# Fitting a minibinder to aspartate 1-decarboxylase

A binder at this site must cover aromatic and small aliphatic side chains without stranding the charges and exposed backbone groups among them, since burying a polar group costs energy unless it finds a partner. The target is bacterial aspartate 1-decarboxylase, and the binder has 63 residues and approaches with two helices and their connecting loop. All structures and outcomes here are model predictions, not experimental results.

Target: MFRTMLGGKIHRATVTEADLNYVGSITVDQDLLDAAGIYPNEKVAIVNNNNGERFETYTIAGKRGSGVICLNGAAARLVQKGDIVIIMSYVQLSEPEIAAHEPKVVLVDGNNKIRDIISYEPPHTVL

Starting binder: GEPDTSDLSPEEKAELEEFKRQERKAQRKFAREQPEYATPQFLRDTYALSVRLLIRIIRKRSQ

Modelled complex:
Amino acid sequence: MFRTMLGGKIHRATVTEADLNYVGSITVDQDLLDAAGIYPNEKVAIVNNNNGERFETYTIAGKRGSGVICLNGAAARLVQKGDIVIIMSYVQLSEPEIAAHEPKVVLVDGNNKIRDIISYEPPHTVL
Amino acid sequence: GEPDTSDLSPEEKAELEEFKRQERKAQRKFAREQPEYATPQFLRDTYALSVRLLIRIIRKRSQ
Repeated sequence: MFRTMLGGKIHRATVTEADLNYVGSITVDQDLLDAAGIYPNEKVAIVNNNNGERFETYTIAGKRGSGVICLNGAAARLVQKGDIVIIMSYVQLSEPEIAAHEPKVVLVDGNNKIRDIISYEPPHTVL
Repeated sequence: GEPDTSDLSPEEKAELEEFKRQERKAQRKFAREQPEYATPQFLRDTYALSVRLLIRIIRKRSQ
């Protein structure tokens, strides 16, 4: 039996740009992807905290250290620059794999620089 | 399979077709700039997801 588990999360990142004229995707600073264990071209789920939109798209690696979070194509219609998003990957794990599984939750500052990487958010997590 | 668009108005179908043209154009640009990531599978998957997402957006506006 396989269960769907959180693989990685980039928590409350700030959208830096929305580009209607690019392939449907989300461009993410590759440092953030690496920290979250998310591969380029991987499908991710996105929640926009400002407007409640929930959708999926594919990642594209952005320039390291740039802090870029850019929603492209149709996804650009669901965000505005400055919106706060949660970017999540999910993995399919067998029960033995779940026992050793530690998701990577990346906490960022207002410039999308890594503040911390944790396995699970404790109750009342403060940035 | 192509999504069912029989419920869309002529104006909405035209919007969708223009979006499809722009998405294909964007994919060619992406493939020139980042050929290592522009696999046929990735391009098919992103196109399909983008089209379905736009249809959802259009339908939500009609409610």

Each mutant is compared with the parent, meaning the best design so far.

## The Tyr22–Gly24 loop and nearby strands of the target

The first mutant combines F30Y and S50F. Binder Phe30, in helix 1, rests on target Tyr22, Val23 and Ile60, while Ser50, in helix 2, grazes target Gly24 and Ala74. The predicted effect is unfavorable for binding. Tyr30 keeps the same partners and Phe50 packs on target Gly24, Gly73 and Ala74, but binder Glu15 loses its salt bridge to target Arg77. The added bulk may shift the helices.

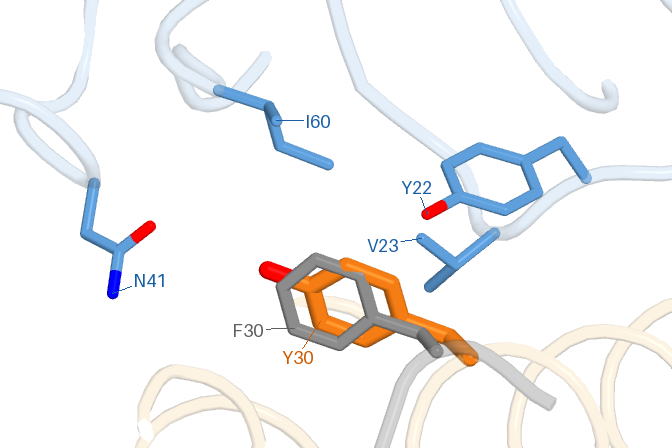
F30Y beside target Tyr22, Val23, Asn41 and Ile60, with the old side chain gray, the new one orange and the target blue. In every panel, a dashed line is a polar contact in that particular model; the text goes by what most predictions agree on, which may be fewer bonds.

Next come T46S and L49Y in helix 2, where Thr46 touches target Tyr58 and Leu49 lies across target Glu56, Thr57 and Tyr58. It would seem that these leave predicted affinity lower. Ser46 hydrogen bonds to the target's Gly24 backbone and Tyr49 to its Lys43, but these bonds may not repay the lost packing along the strand.

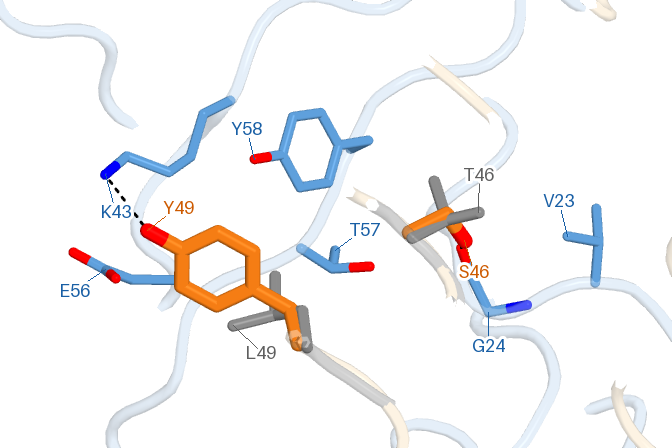
L49Y and T46S near target Gly24, Lys43 and Glu56 to Tyr58.

E23F and F42S alter both helices. Binder Glu23 touches target Val23 and hydrogen bonds to the Gly24 backbone, and binder Phe42 covers target Asn41 and Tyr58. Grafting them onto the parent greatly loosens its modelled grip. No reliable pose emerges, and losing either the hydrogen bond or the aromatic cover could be responsible.

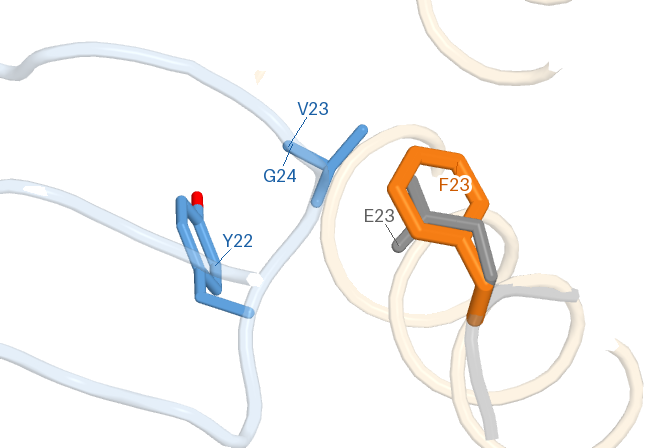
E23F laid onto the parent's pose, near target Tyr22, Val23 and Gly24.

F30V shrinks the binder side chain on target Tyr22, Val23 and Ile60, while Q34F replaces a loop glutamine that only brushes Tyr22 and Ile60. The computed effect is strongly unfavorable. The binder cannot be placed with confidence, so contacts offer no explanation.

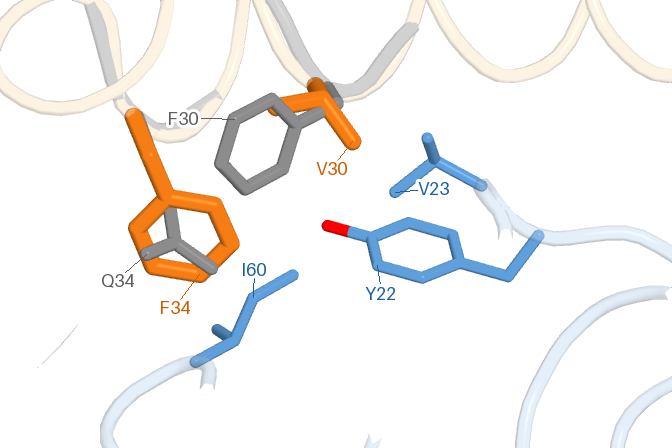
F30V and Q34F beside target Tyr22, Val23 and Ile60.

## The target's Phe55 pocket and Tyr58 surface

T46V changes the binder threonine on target Tyr58, and L53W enlarges a helix 2 leucine seated among target Phe55, Ala74, Ala75 and Leu78. Predicted affinity falls. Val46 adds contact with target Val23 and Gly24. Trp53 keeps only Phe55 of its old partners and bonds to the target's Glu56 backbone, while binder Arg56 loses its bond to the target's Arg54 backbone. The indole is probably too large for the pocket.

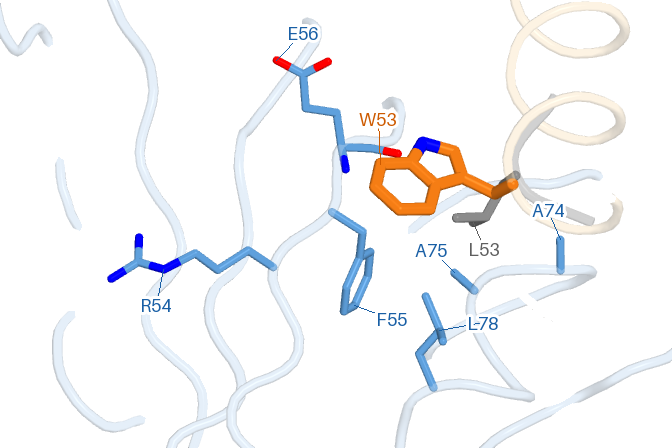
L53W among target Arg54, Phe55, Glu56, Ala74, Ala75 and Leu78.

L53Y tries another ring in that pocket, alongside F30L on target Tyr22, Val23 and Ile60. The modelled grip is much looser. Leu30 gives up Ile60, and Tyr53 leaves both alanines and Leu78 to bond with the target's Glu56 backbone. Like tryptophan, it seems unable to sit where leucine does.

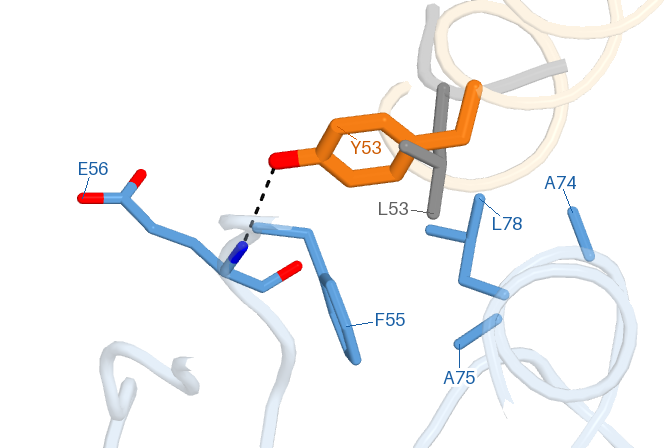
L53Y among target Phe55, Glu56, Ala74, Ala75 and Leu78.

F42Y adds a hydroxyl to the binder ring on target Asn41 and Tyr58, and L53Q makes the pocket leucine polar. The prediction is unfavorable. Tyr42 keeps its contacts, whereas Gln53 bonds to the target's Glu56 backbone and packs only on Ala74. That bond again looks a poor trade for filling the pocket.

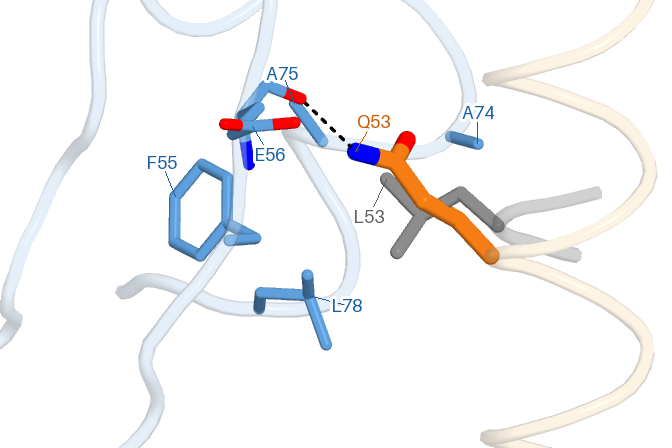
L53Q among target Phe55, Glu56, Ala74, Ala75 and Leu78.

F30L and T46V now come together, replacing the binder's ring on target Tyr22, Val23 and Ile60 and its threonine on Tyr58. Predicted affinity rises, and this mutant becomes the parent. Leu30 touches target Val23, Val46 packs on Gly24 and Tyr58, and the backbone of binder Tyr37 bonds to target Asn41. Swapping threonine's hydroxyl for a methyl plausibly suits the Tyr58 ring, though neither change is isolated. Their success together also points to position 53 as the trouble in their earlier pairings.

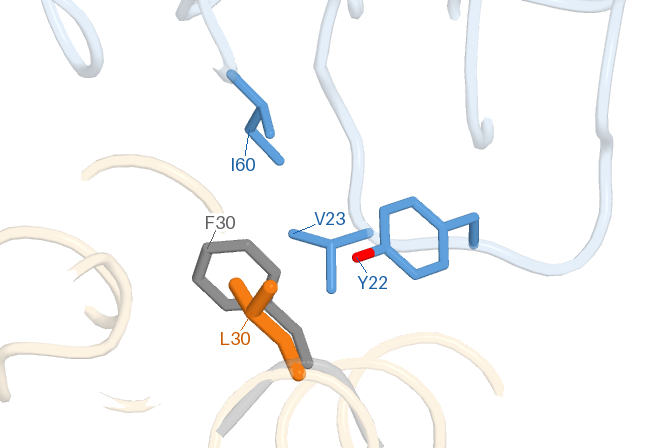
F30L beside target Tyr22, Val23 and Ile60.

L30K puts a charge where binder Leu30 meets target Val23, and L53V shortens the leucine in the Phe55 pocket. The modelled grip weakens sharply, with no dependable pose. Lysine may be poorly solvated there, or valine may leave a cavity.

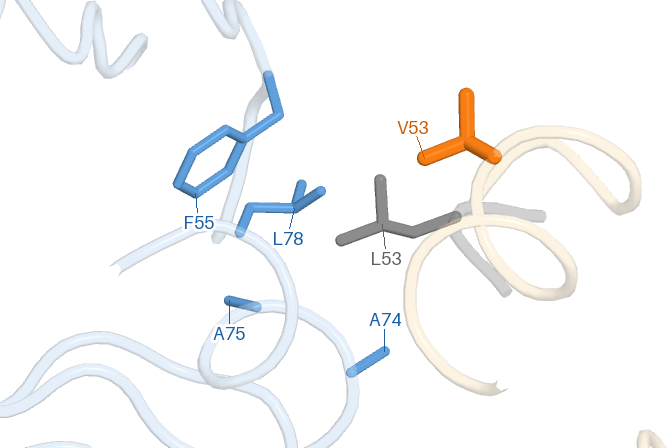
L53V laid onto the parent's pose, among target Phe55, Ala74, Ala75 and Leu78.

## Around target Glu53, Ala74 and Arg77

S50I enlarges the binder serine near target Gly24 and Ala74. R56L removes a helix 2 arginine that, in this parent, pairs with target Glu53 and bonds to the Arg54 backbone. The predicted effect is very unfavorable, and the placement is uncertain. Both changes put hydrocarbon near polar groups, which may leave those groups unsatisfied.

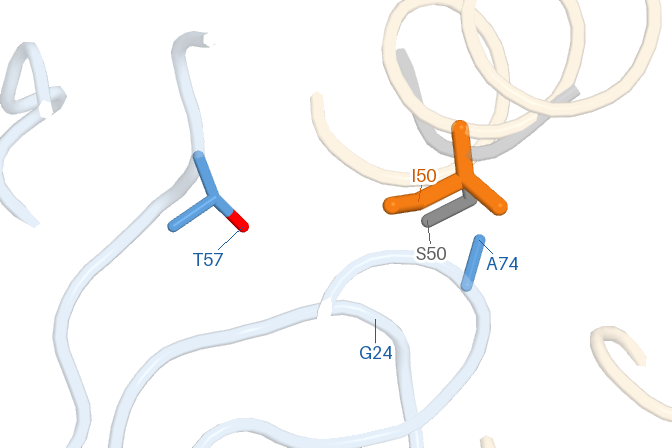
S50I near target Gly24, Thr57 and Ala74.

L53Y returns to the Phe55 pocket, now with R56E reversing the binder charge opposite target Glu53. Computed affinity is far lower, again without a trustworthy pose. Charge repulsion probably compounds the ring's poor fit.

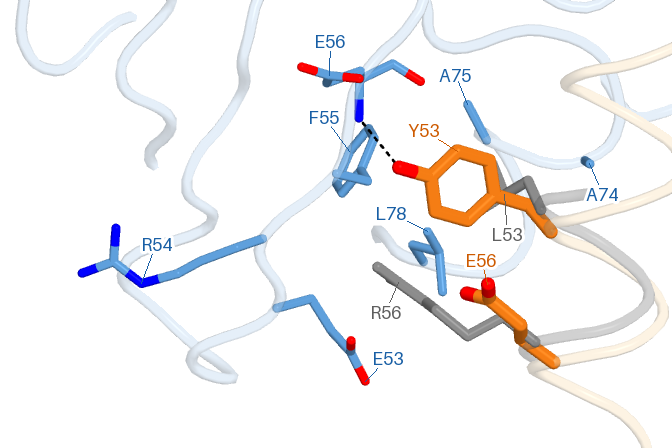
L53Y and R56E near target Glu53 to Glu56, Ala74, Ala75 and Leu78.

S50D changes the serine grazing target Gly24 and Ala74, and L54M changes a helix 2 leucine resting on target Arg77. The modelled grip improves, so both are carried into the new parent. Asp50 hydrogen bonds to the backbones of Gly24 and Ala74, and Met54 reaches Ala74 as well as Arg77. Binder Glu15 loses its salt bridge to Arg77, but binder Arg61 no longer brings a like charge close to it. A carboxylate should suit backbone NH groups, especially at the start of the target's Ala74 helix, though methionine may share the credit.

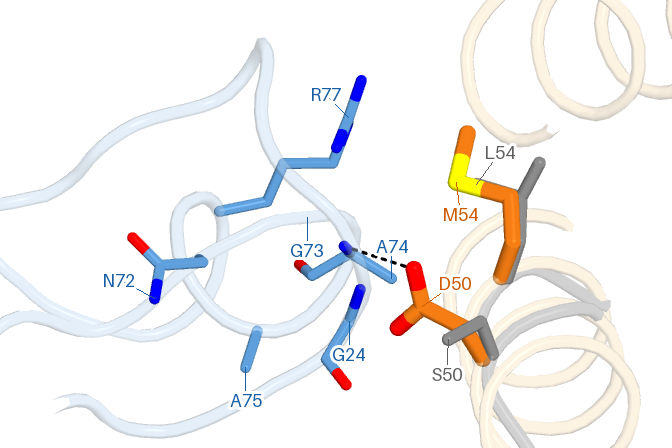
S50D and L54M near target Gly24, Asn72 to Ala75, and Arg77.

L49Y replaces the binder leucine across target Glu56 to Tyr58, and L53I swaps the pocket leucine for its isomer. The prediction is strongly unfavorable. Tyr49 again bonds to target Lys43 and loses Thr57, while Ile53 no longer reaches target Leu78. Shape may matter here as much as hydrophobicity.

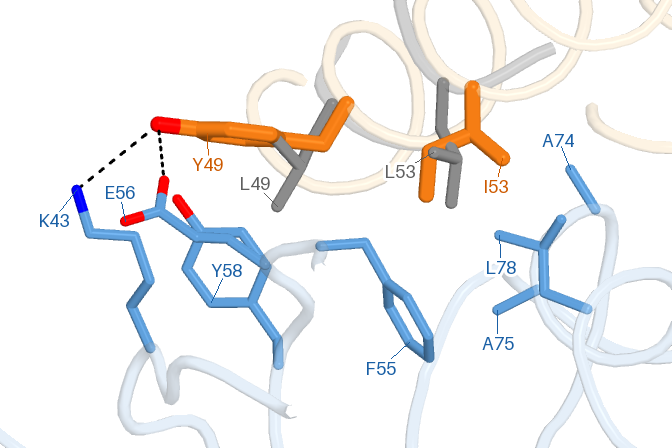
L53I and L49Y near target Lys43, Phe55, Glu56, Tyr58, Ala74, Ala75 and Leu78.

## The rim and the target's backbone groups

A26K lengthens a helix 1 alanine tucked against target Tyr22 and Val23, and Y37H replaces the loop tyrosine on target Pro40 and Asn41. Predicted affinity drops steeply, and no convincing pose remains. Lysine may crowd the target's loop, or histidine may cover the proline less well.

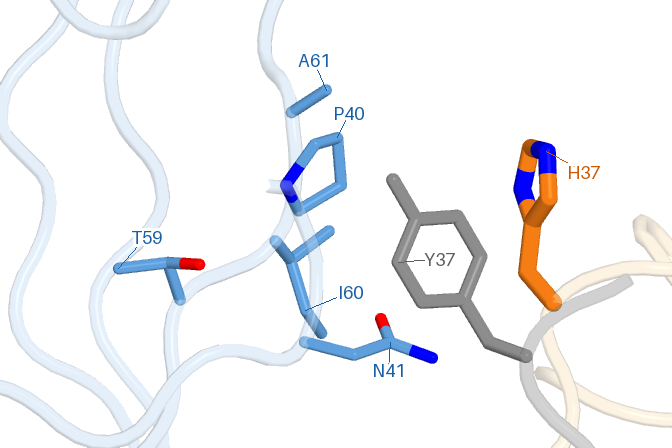
Y37H laid onto the parent's pose, near target Pro40, Asn41 and Thr59 to Ala61.

F19W enlarges the helix 1 ring on target Ala74 and Arg77, while R56M removes the binder's links to target Glu53 and Arg54. The modelled grip is far weaker. Trp19 moves toward target Leu20 and Gly73, Met56 packs on target Leu78, and binder Asp50 loses its bond to Gly24. The new packing apparently cannot replace the polar contacts.

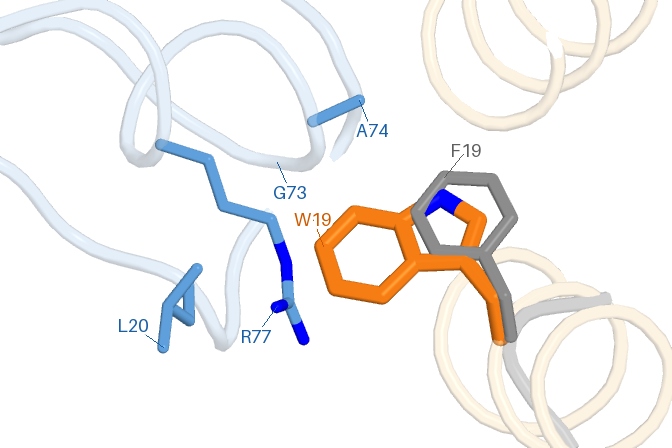
F19W near target Leu20, Gly73, Ala74 and Arg77.

D45M and D50M replace binder aspartates, the first lying on target Tyr58 and the second bonded to the Gly24 and Ala74 backbones. The computed effect is heavily unfavorable. Met45 still touches Tyr58, but Met50 packs without those bonds, and binder Met54 and Ile57 lose target Ala74. This supports a polar role for position 50, where phenylalanine and isoleucine also accompany losses.

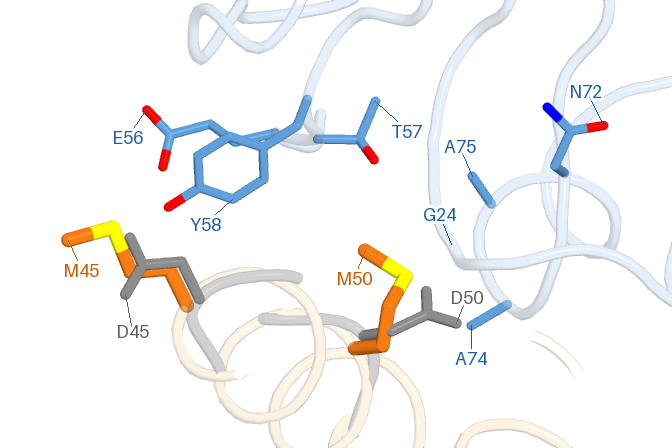
D50M and D45M near target Gly24, Glu56 to Tyr58, Asn72, Ala74 and Ala75.

E23L replaces the binder glutamate on target Val23 and Gly24, and Y37W enlarges the ring on target Pro40 and Asn41. Predicted affinity is lower. Trp37 keeps the same partners, and Leu23 retains Val23 but cannot bond to the Gly24 backbone, which is the likelier cost.

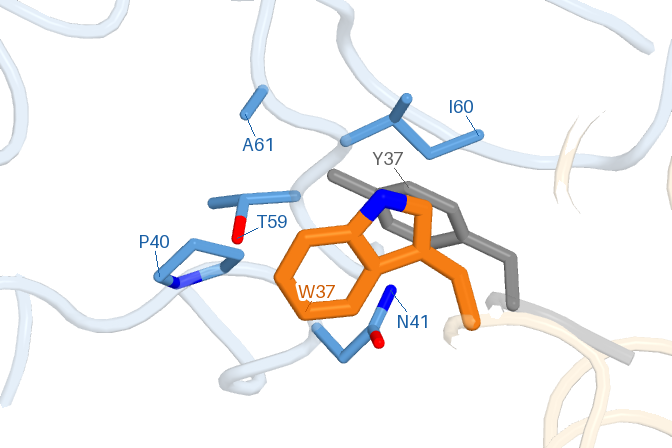
Y37W near target Pro40, Asn41 and Thr59 to Ala61.

## What the site asks of a binder

The best design carries F30L, T46V, S50D and L54M. It is predicted to bind much better than the start, with a confidently modelled interface.

Final binder: GEPDTSDLSPEEKAELEEFKRQERKAQRKLAREQPEYATPQFLRDVYALDVRLMIRIIRKRSQ

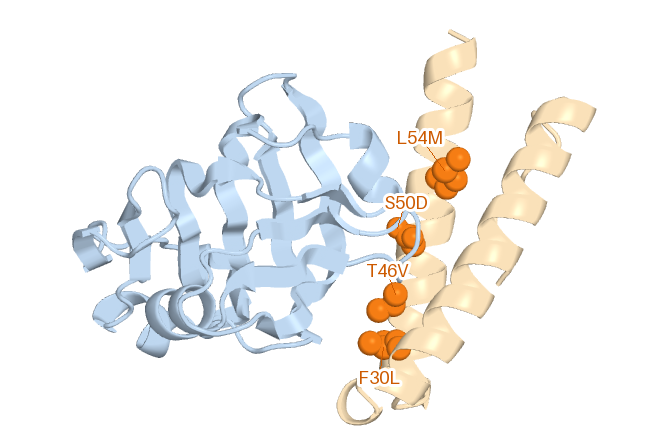
The final complex, with the target pale blue, the binder pale orange and the changed side chains as orange spheres.

With every change made in a pair, individual preferences remain inferences. The predictions favor an aliphatic core on binder helix 2: Leu53 in the pocket of target Phe55, Ala74, Ala75 and Leu78, Leu49 and Val46 on target Tyr58, and Met54 and Ile57 against target Ala74 and Arg77. Around it, binder Phe19 covers that same pair, Ala26 and Leu30 meet target Tyr22 and Val23, and Tyr37 and Phe42 flank target Asn41.

They also favor specific polar partners: binder Asp50 and Glu23 for the target's exposed backbone, and binder Arg56, supported by Lys60, for target Glu53. They disfavor aromatic, β-branched or polar substitutes for Leu53, tyrosine at 49, hydrophobic side chains at 23, 50 or 56, and a negative charge at 56.